Nanobody design against a PepSY domain-containing protein

A phenylalanine, flanked by aspartates on a loop, stands out in the largely acidic site on this target, a PepSY domain-containing protein from Microbacteriaceae. All structures and binding outcomes here are computed predictions, and none comes from an assay.

Target sequence: MTPREAVATAQESHPGDLQSLELTTTRSGVVYRVELATAENEADVVVDATDGVLLDSRIERSDSFDPADPAISLSDVIDAQDAMQSANTIIDGPVESWTLTHSDGRLVYQVDFEGKDREIDVDAFTGDVVEIDD

Starting nanobody: QVQLQESGGGLVQAGGSLRLSCAASGRTISTYMVGWFRQAPGKEREFVAAVTGRSGRTYNADSVKGRFTISRDNAKNTVSLQMNSLKPEDTAVYYCAAGRSDSLRRMGAKYWGQGTQVTVSS

In silico complex, binder last:
């Protein structure tokens, strides 16, 4: 299942613009976690990455203290595979998860590696590794 | 990995004050968004307050606005919550959460503490 398919599946179940997208491994398999927002509500949707089954969803009222980030357009960003390849230039090894989200006002892929205690941020538009404070 | 440990909870009379502390280990969290959530028995976990990493901007839930103040001490790698004018409805387990996203919504808060109990008696 592609990132686009996961977002579309989540949007069929809950209205909203894409705020973040994660691909991660759980005890029971690989899942997408899709965060969607409207003016009034936020939805967190878990989709099985293999068969597209909706595994979980939660809807909360949006809080005025935490304004939504700009909606993410997947057509505007590099593929997750390219982001993982960029992160692999810094950390060698298999990727455990990636998250497409805004961090410090920048849209990034945050890449986590199996057995490593480091994350690598990759600019979602350029594929450049973003320097972060330790 | 970032590990978060809350402290400073306890029993206090209504109108009193407590100061919660969230200490981070494993990594410096100076650029992380850090926040406090709470969960009372039989209720869903709710947002209390947060501080951003880059700008240091703070946010408070309406229910605690004017009473609670979040602050960050990067030299100690800690975030604190000063809770004044406590009410019985503030009784809950308080959790510290952190992430590198600009939001503390579920996917933005990757790291969670184990929680500290705050009990406000009338």

Numbering runs sequentially along each chain, with no antibody scheme. Every replacement is in the binder, and each variant is built on and compared with the incumbent, the best design so far.

1. Problem: Is Y59F+G99S+S103R+G108K predicted to be favourable or unfavourable for binding? Solution: Favourable, and it becomes the incumbent. In CDR3, the binder's S103 hydrogen-bonds to target D66, whereas R103 lies against target Q19 and forms salt bridges with E35, E42 and D66. The ring at CDR2 position 59 moves from target F65 to P67, while CDR3 positions 99 and 108 make no lasting contact before or after. Arginine plausibly suits this acidic patch, but the pose shifts and no replacement is isolated.

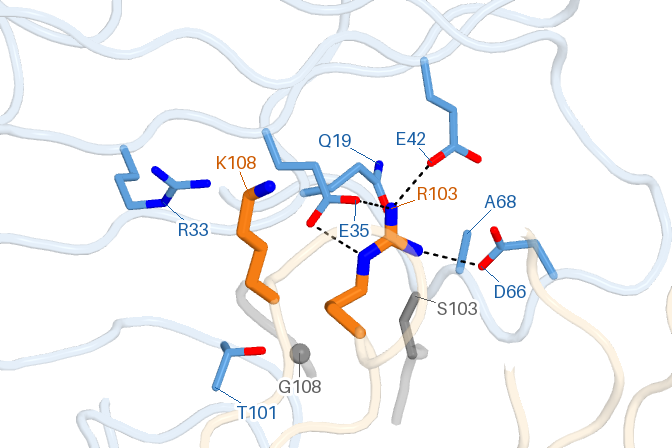
S103R and G108K near target E35, E42 and D66, with old side chains gray, new ones orange and target residues blue. Throughout, dashed lines are the polar contacts of just the one model drawn; a bond that most other predictions lack is treated as absent in the text.

2. Problem: What happens to predicted binding with Y32F+R100H+D102N+K110F? Solution: It gets much weaker, and no reliable pose emerges. In the incumbent, Y32 of CDR1 hydrogen-bonds to target D133. In CDR3, R100 pairs with target E119, D121 and D133, D102 lies along target H102 to G105, and K110 pairs with target E119. Losing a hydroxyl and positive charge beside these carboxylates is a likely cause.

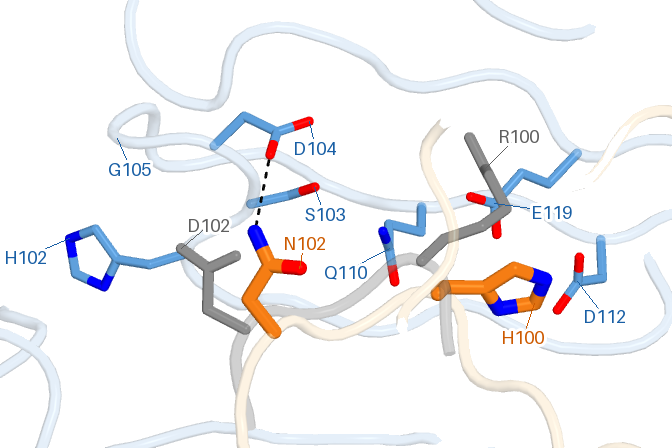
R100H and D102N near target H102, D104 and E119.

3. Problem: Is R105K worth synthesizing for tighter binding? Solution: Probably not; predicted binding looks unchanged, so the incumbent stays. The binder's R105, in CDR3, only grazes target D66. Lysine makes a salt bridge there, but the binder's F59 loses target P67, and the changes may offset each other.

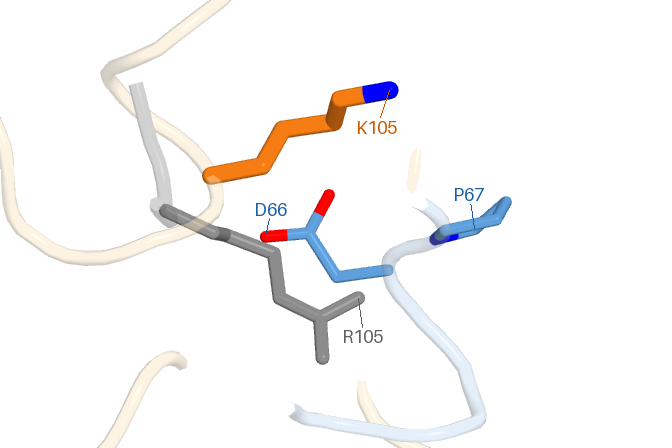
R105K near target D66 and P67, with the old binder laid onto the new pose.

4. Problem: Should R105P+K108R go into the affinity-maturation round? Solution: No; it is predicted to undermine binding. Position 108 gains a salt bridge with target E35, but position 105 loses its light touch on target D66. The binder's F59 leaves target P67, and its R100 trades target D121 for D112. Proline may constrain CDR3 awkwardly, though the pair cannot separate the two effects.

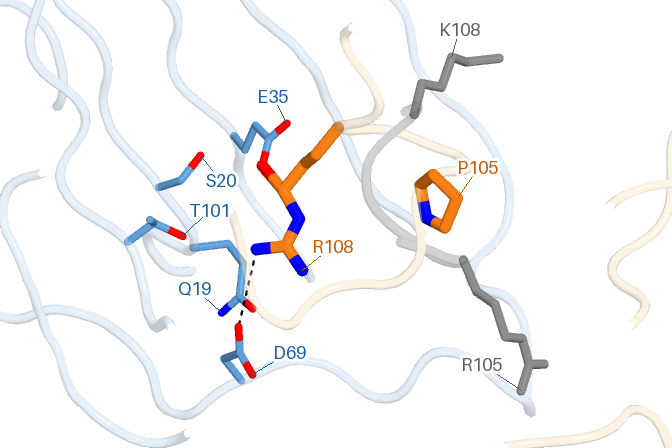
K108R and R105P near target E35 and D69, with the old binder laid onto the new pose.

5. Problem: Is V34T+F59Y+R103S+K108G expected to be favourable or unfavourable for binding? Solution: Unfavourable. It largely undoes variant 1, and the pose shifts. Serine at 103 gives up the salt bridges with target E35, E42 and D66 and merely brushes D69. Y59 loses target P67, G108 skims target E35, and CDR1 position 34 has no stable contact either way. This supports, without isolating, a role for the binder's R103.

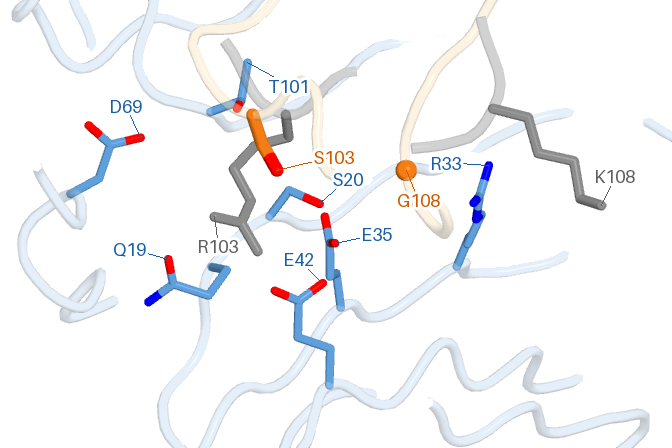
R103S and K108G near target Q19, E35 and E42.

6. Problem: How does predicted binding respond to R105L? Solution: It improves, and this variant is the new incumbent. Arginine's faint contact with target D66 gives way to a backbone hydrogen bond with target S64. The binder's T52, R54 and R106 gain contacts with target D104, S103 and S62, respectively. A backbone bond does not require leucine, so the benefit may come indirectly, from how the loop settles.

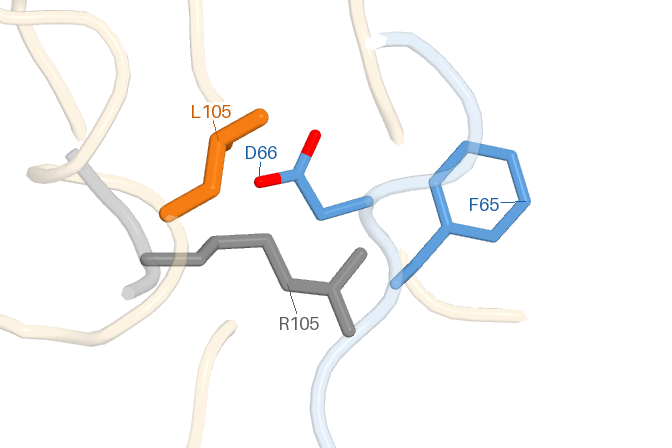
R105L near target F65 and D66, with the old binder laid onto the new pose.

7. Problem: Is S101N worth making if the goal is tighter binding? Solution: Probably not; computed binding is about the same, and the incumbent stays. Serine at this CDR3 position hydrogen-bonds to target T101. The longer asparagine still rests against T101 but bonds to target Q110 instead, apparently an even exchange. The binder's F59 and K108 lose touch with target F65 and E35.

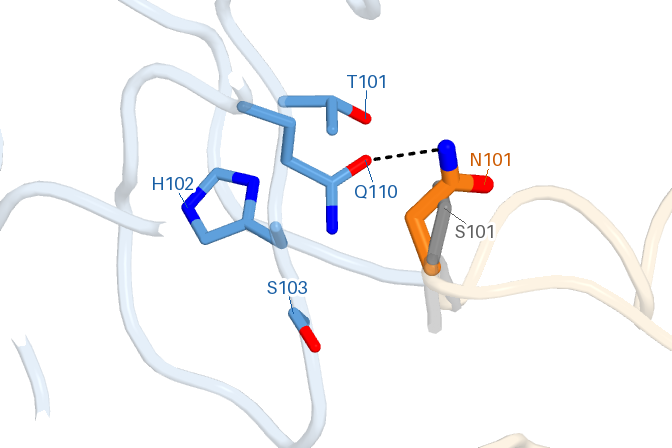
S101N near target T101 and Q110.

8. Problem: Does Y32S+R54V+R100L+D102E belong in the affinity-maturation round? Solution: No; predicted binding falls sharply, with no dependable pose. The incumbent's Y32 bonds to target D133, its R54 in CDR2 pairs with target E131, and its R100 pairs with target E119, D121, E131 and D133. Valine and leucine cannot make such salt bridges, which probably matters. The longer glutamate at 102 may also fit poorly along target H102 to G105.

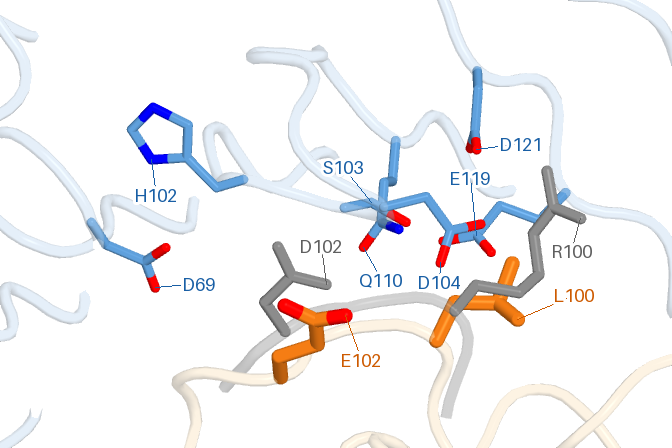
R100L and D102E near target H102, D104, E119 and D121.

9. Problem: Is D102N favourable or unfavourable for predicted binding? Solution: Neither; it looks neutral and is set aside. The binder's D102 sits close to the like charge of target D69. Asparagine hydrogen-bonds to D69 and keeps the main-chain bond with target H102. However, the bond to target G105 goes, as does that between binder S101 and target T101, perhaps cancelling the gain.

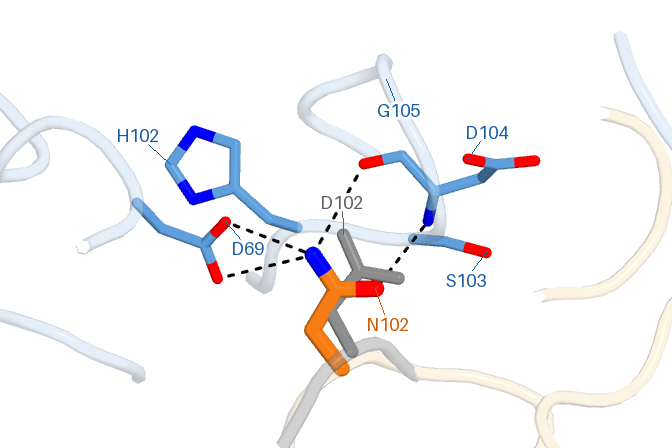
D102N near target D69, H102 and G105.

10. Problem: What does G53N+S101G+L105A+R106K do to modelled binding? Solution: It weakens it greatly. In CDR3, the binder's R106 has a salt bridge with target E42 and hydrogen bonds to S62 and S64, while lysine only skirts target D63. Glycine at 101 loses target T101. New hydrogen bonds, from CDR2's N53 to target S103 and from the A105 backbone to target D66, do not appear to compensate. Arginine's broad guanidinium group may be hard to replace here.

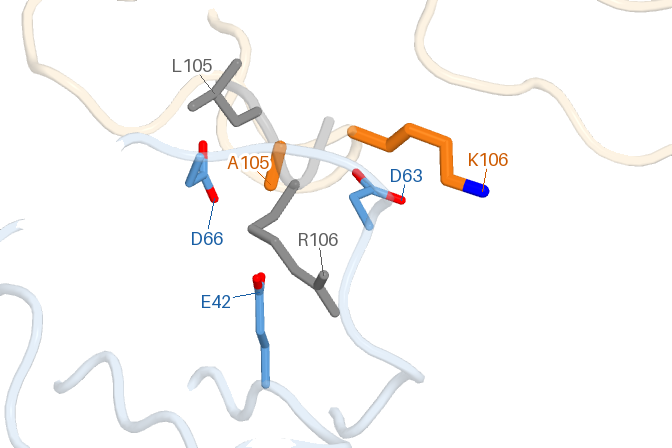
R106K and L105A near target E42, D63 and D66, with the old binder laid onto the new pose.

11. Problem: Is T31Q worth synthesizing to tighten binding? Solution: Probably not; binding is predicted to stay level, so the incumbent holds. This CDR1 position moves its contact from target E131 to I132, and the binder's R54 swaps a hydrogen bond with target S103 for one with the E131 backbone. The position seems to accept either polar side chain.

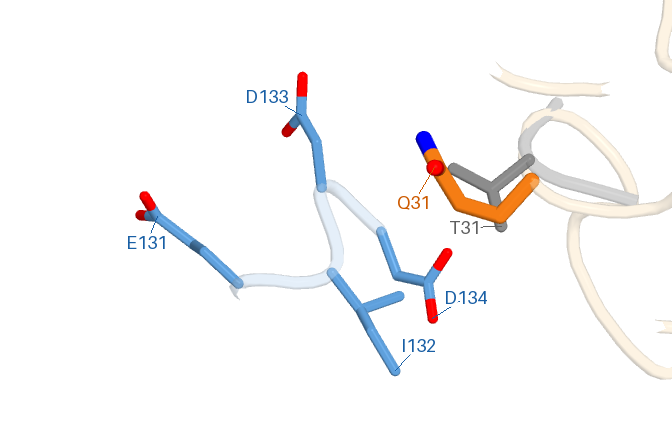
T31Q near target E131 and I132.

12. Problem: Should F59Y+S101Y+R103K+R106P enter affinity maturation? Solution: No; it is expected to harm binding severely, and no trustworthy pose is found. The incumbent's F59 meets target F65, its S101 bonds to target T101, its R103 pairs with target E35, E42 and D69, and its R106 with target E42. Tyrosine may crowd position 101, and proline both removes a charge and restricts the backbone, but the cause is not isolated.

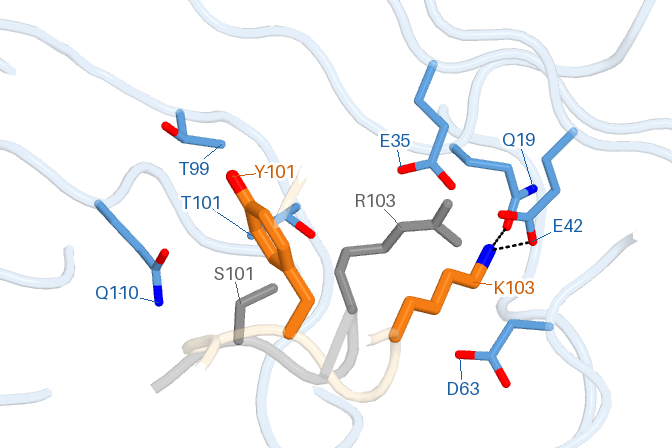
R103K and S101Y near target E35, E42 and T101.

13. Problem: Is S101N+D102N computed to be favourable or unfavourable for binding? Solution: Favourable, and it takes over as incumbent, although each replacement is neutral alone. N101 exchanges serine's hydrogen bond to target T101 for one to Q110, and N102 turns a like-charge approach to target D69 into a hydrogen bond. The binder's R103 and R106 lose their salt bridges with target E42, while its R106 gains them with target E35 and D69. One inference is that N102 alone costs serine its T101 bond, whereas N101 has another partner.

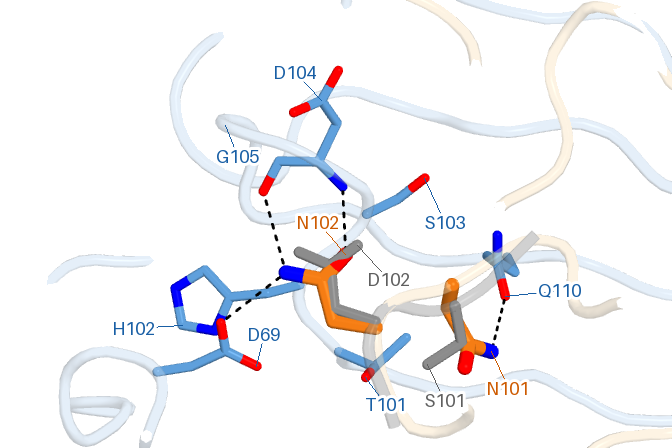
D102N and S101N near target D69, T101 and Q110.

14. Problem: What happens to computed binding with R54L? Solution: It gets weaker, and the incumbent stays. The binder's R54 lies against target D104 and R106 and forms a salt bridge with target E131. Leucine keeps only a slight contact with D104. The salt bridge and close fit seem to outweigh any repulsion from the target's R106.

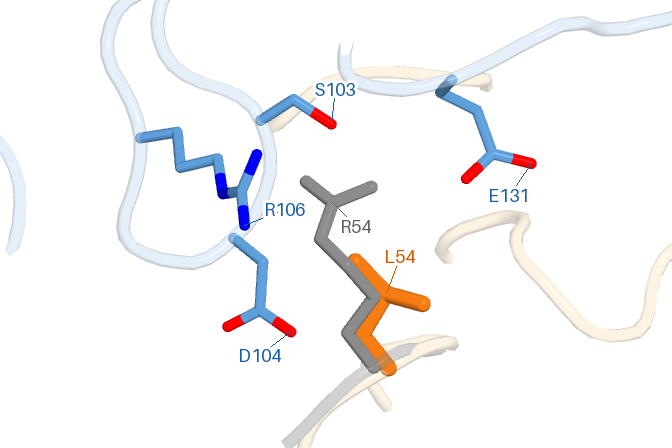
R54L near target D104, R106 and E131.

15. Problem: Is R27Y+T31G+N102H+L105Y worth synthesizing for higher affinity? Solution: No; it is predicted to bind far worse, with no credible pose. The incumbent's R27, in CDR1, bonds to the backbone of target D117 and pairs with D133, and its T31 touches target E131. Its N102 bonds to target D69, and its L105 lightly brushes target F65 and P67. Lost charge and bulkier rings in CDR3 could both contribute.

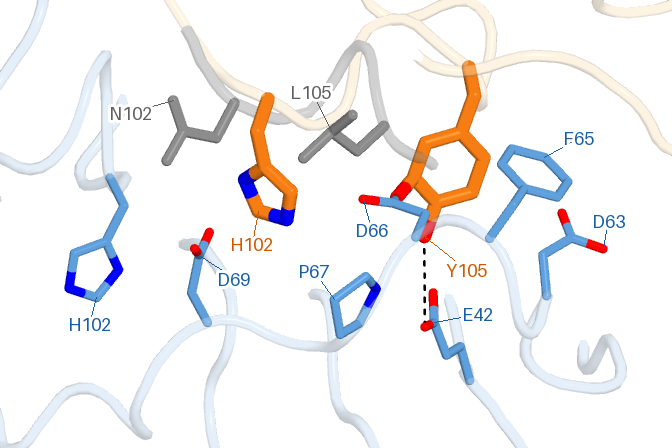
N102H and L105Y near target F65, P67, D69 and H102.

The best design overall is variant 13, carrying Y59F+G99S+S101N+D102N+S103R+R105L+G108K. It is predicted to bind far better than the starting nanobody, with a confidently modelled interface.

Final sequence: QVQLQESGGGLVQAGGSLRLSCAASGRTISTYMVGWFRQAPGKEREFVAAVTGRSGRTFNADSVKGRFTISRDNAKNTVSLQMNSLKPEDTAVYYCAASRNNRLLRMKAKYWGQGTQVTVSS

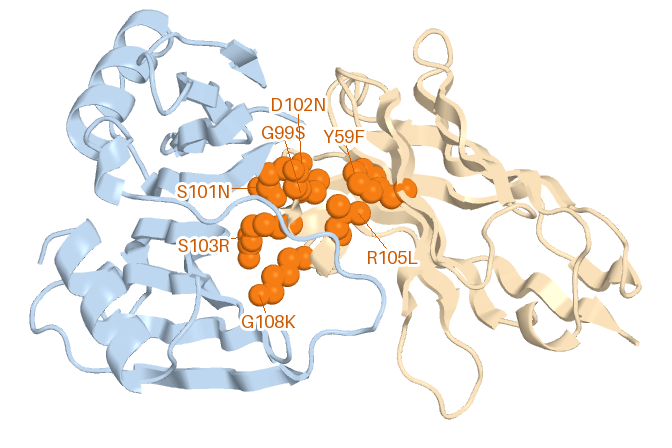
The final complex, with the target pale blue, the binder pale orange and side chains that differ from the start as orange spheres.

The predictions favour positive side chains facing the target's acids. Binder R100 meets target E119, D121 and D133, with binder R27 and Y32 also at D133. Binder R103, R106 and K108 gather around target E35, and binder R54 reaches target E131. Of these, only R54 is tested alone.

The predictions also favour paired asparagines at binder 101 and 102, bonding to target Q110 and D69 while the main chain pairs with target H102. Binder F47 and F59 offer aromatic rings to target F65, and F59 also meets target P67. At binder 105, leucine is preferred to a positive residue, so added charge does not help everywhere.

The changes to avoid, on these predictions, are leucine at binder 54 and, more tentatively because they come in combinations, replacing binder R27, Y32, R100, R103 or R106, or putting proline or larger rings in the middle of CDR3.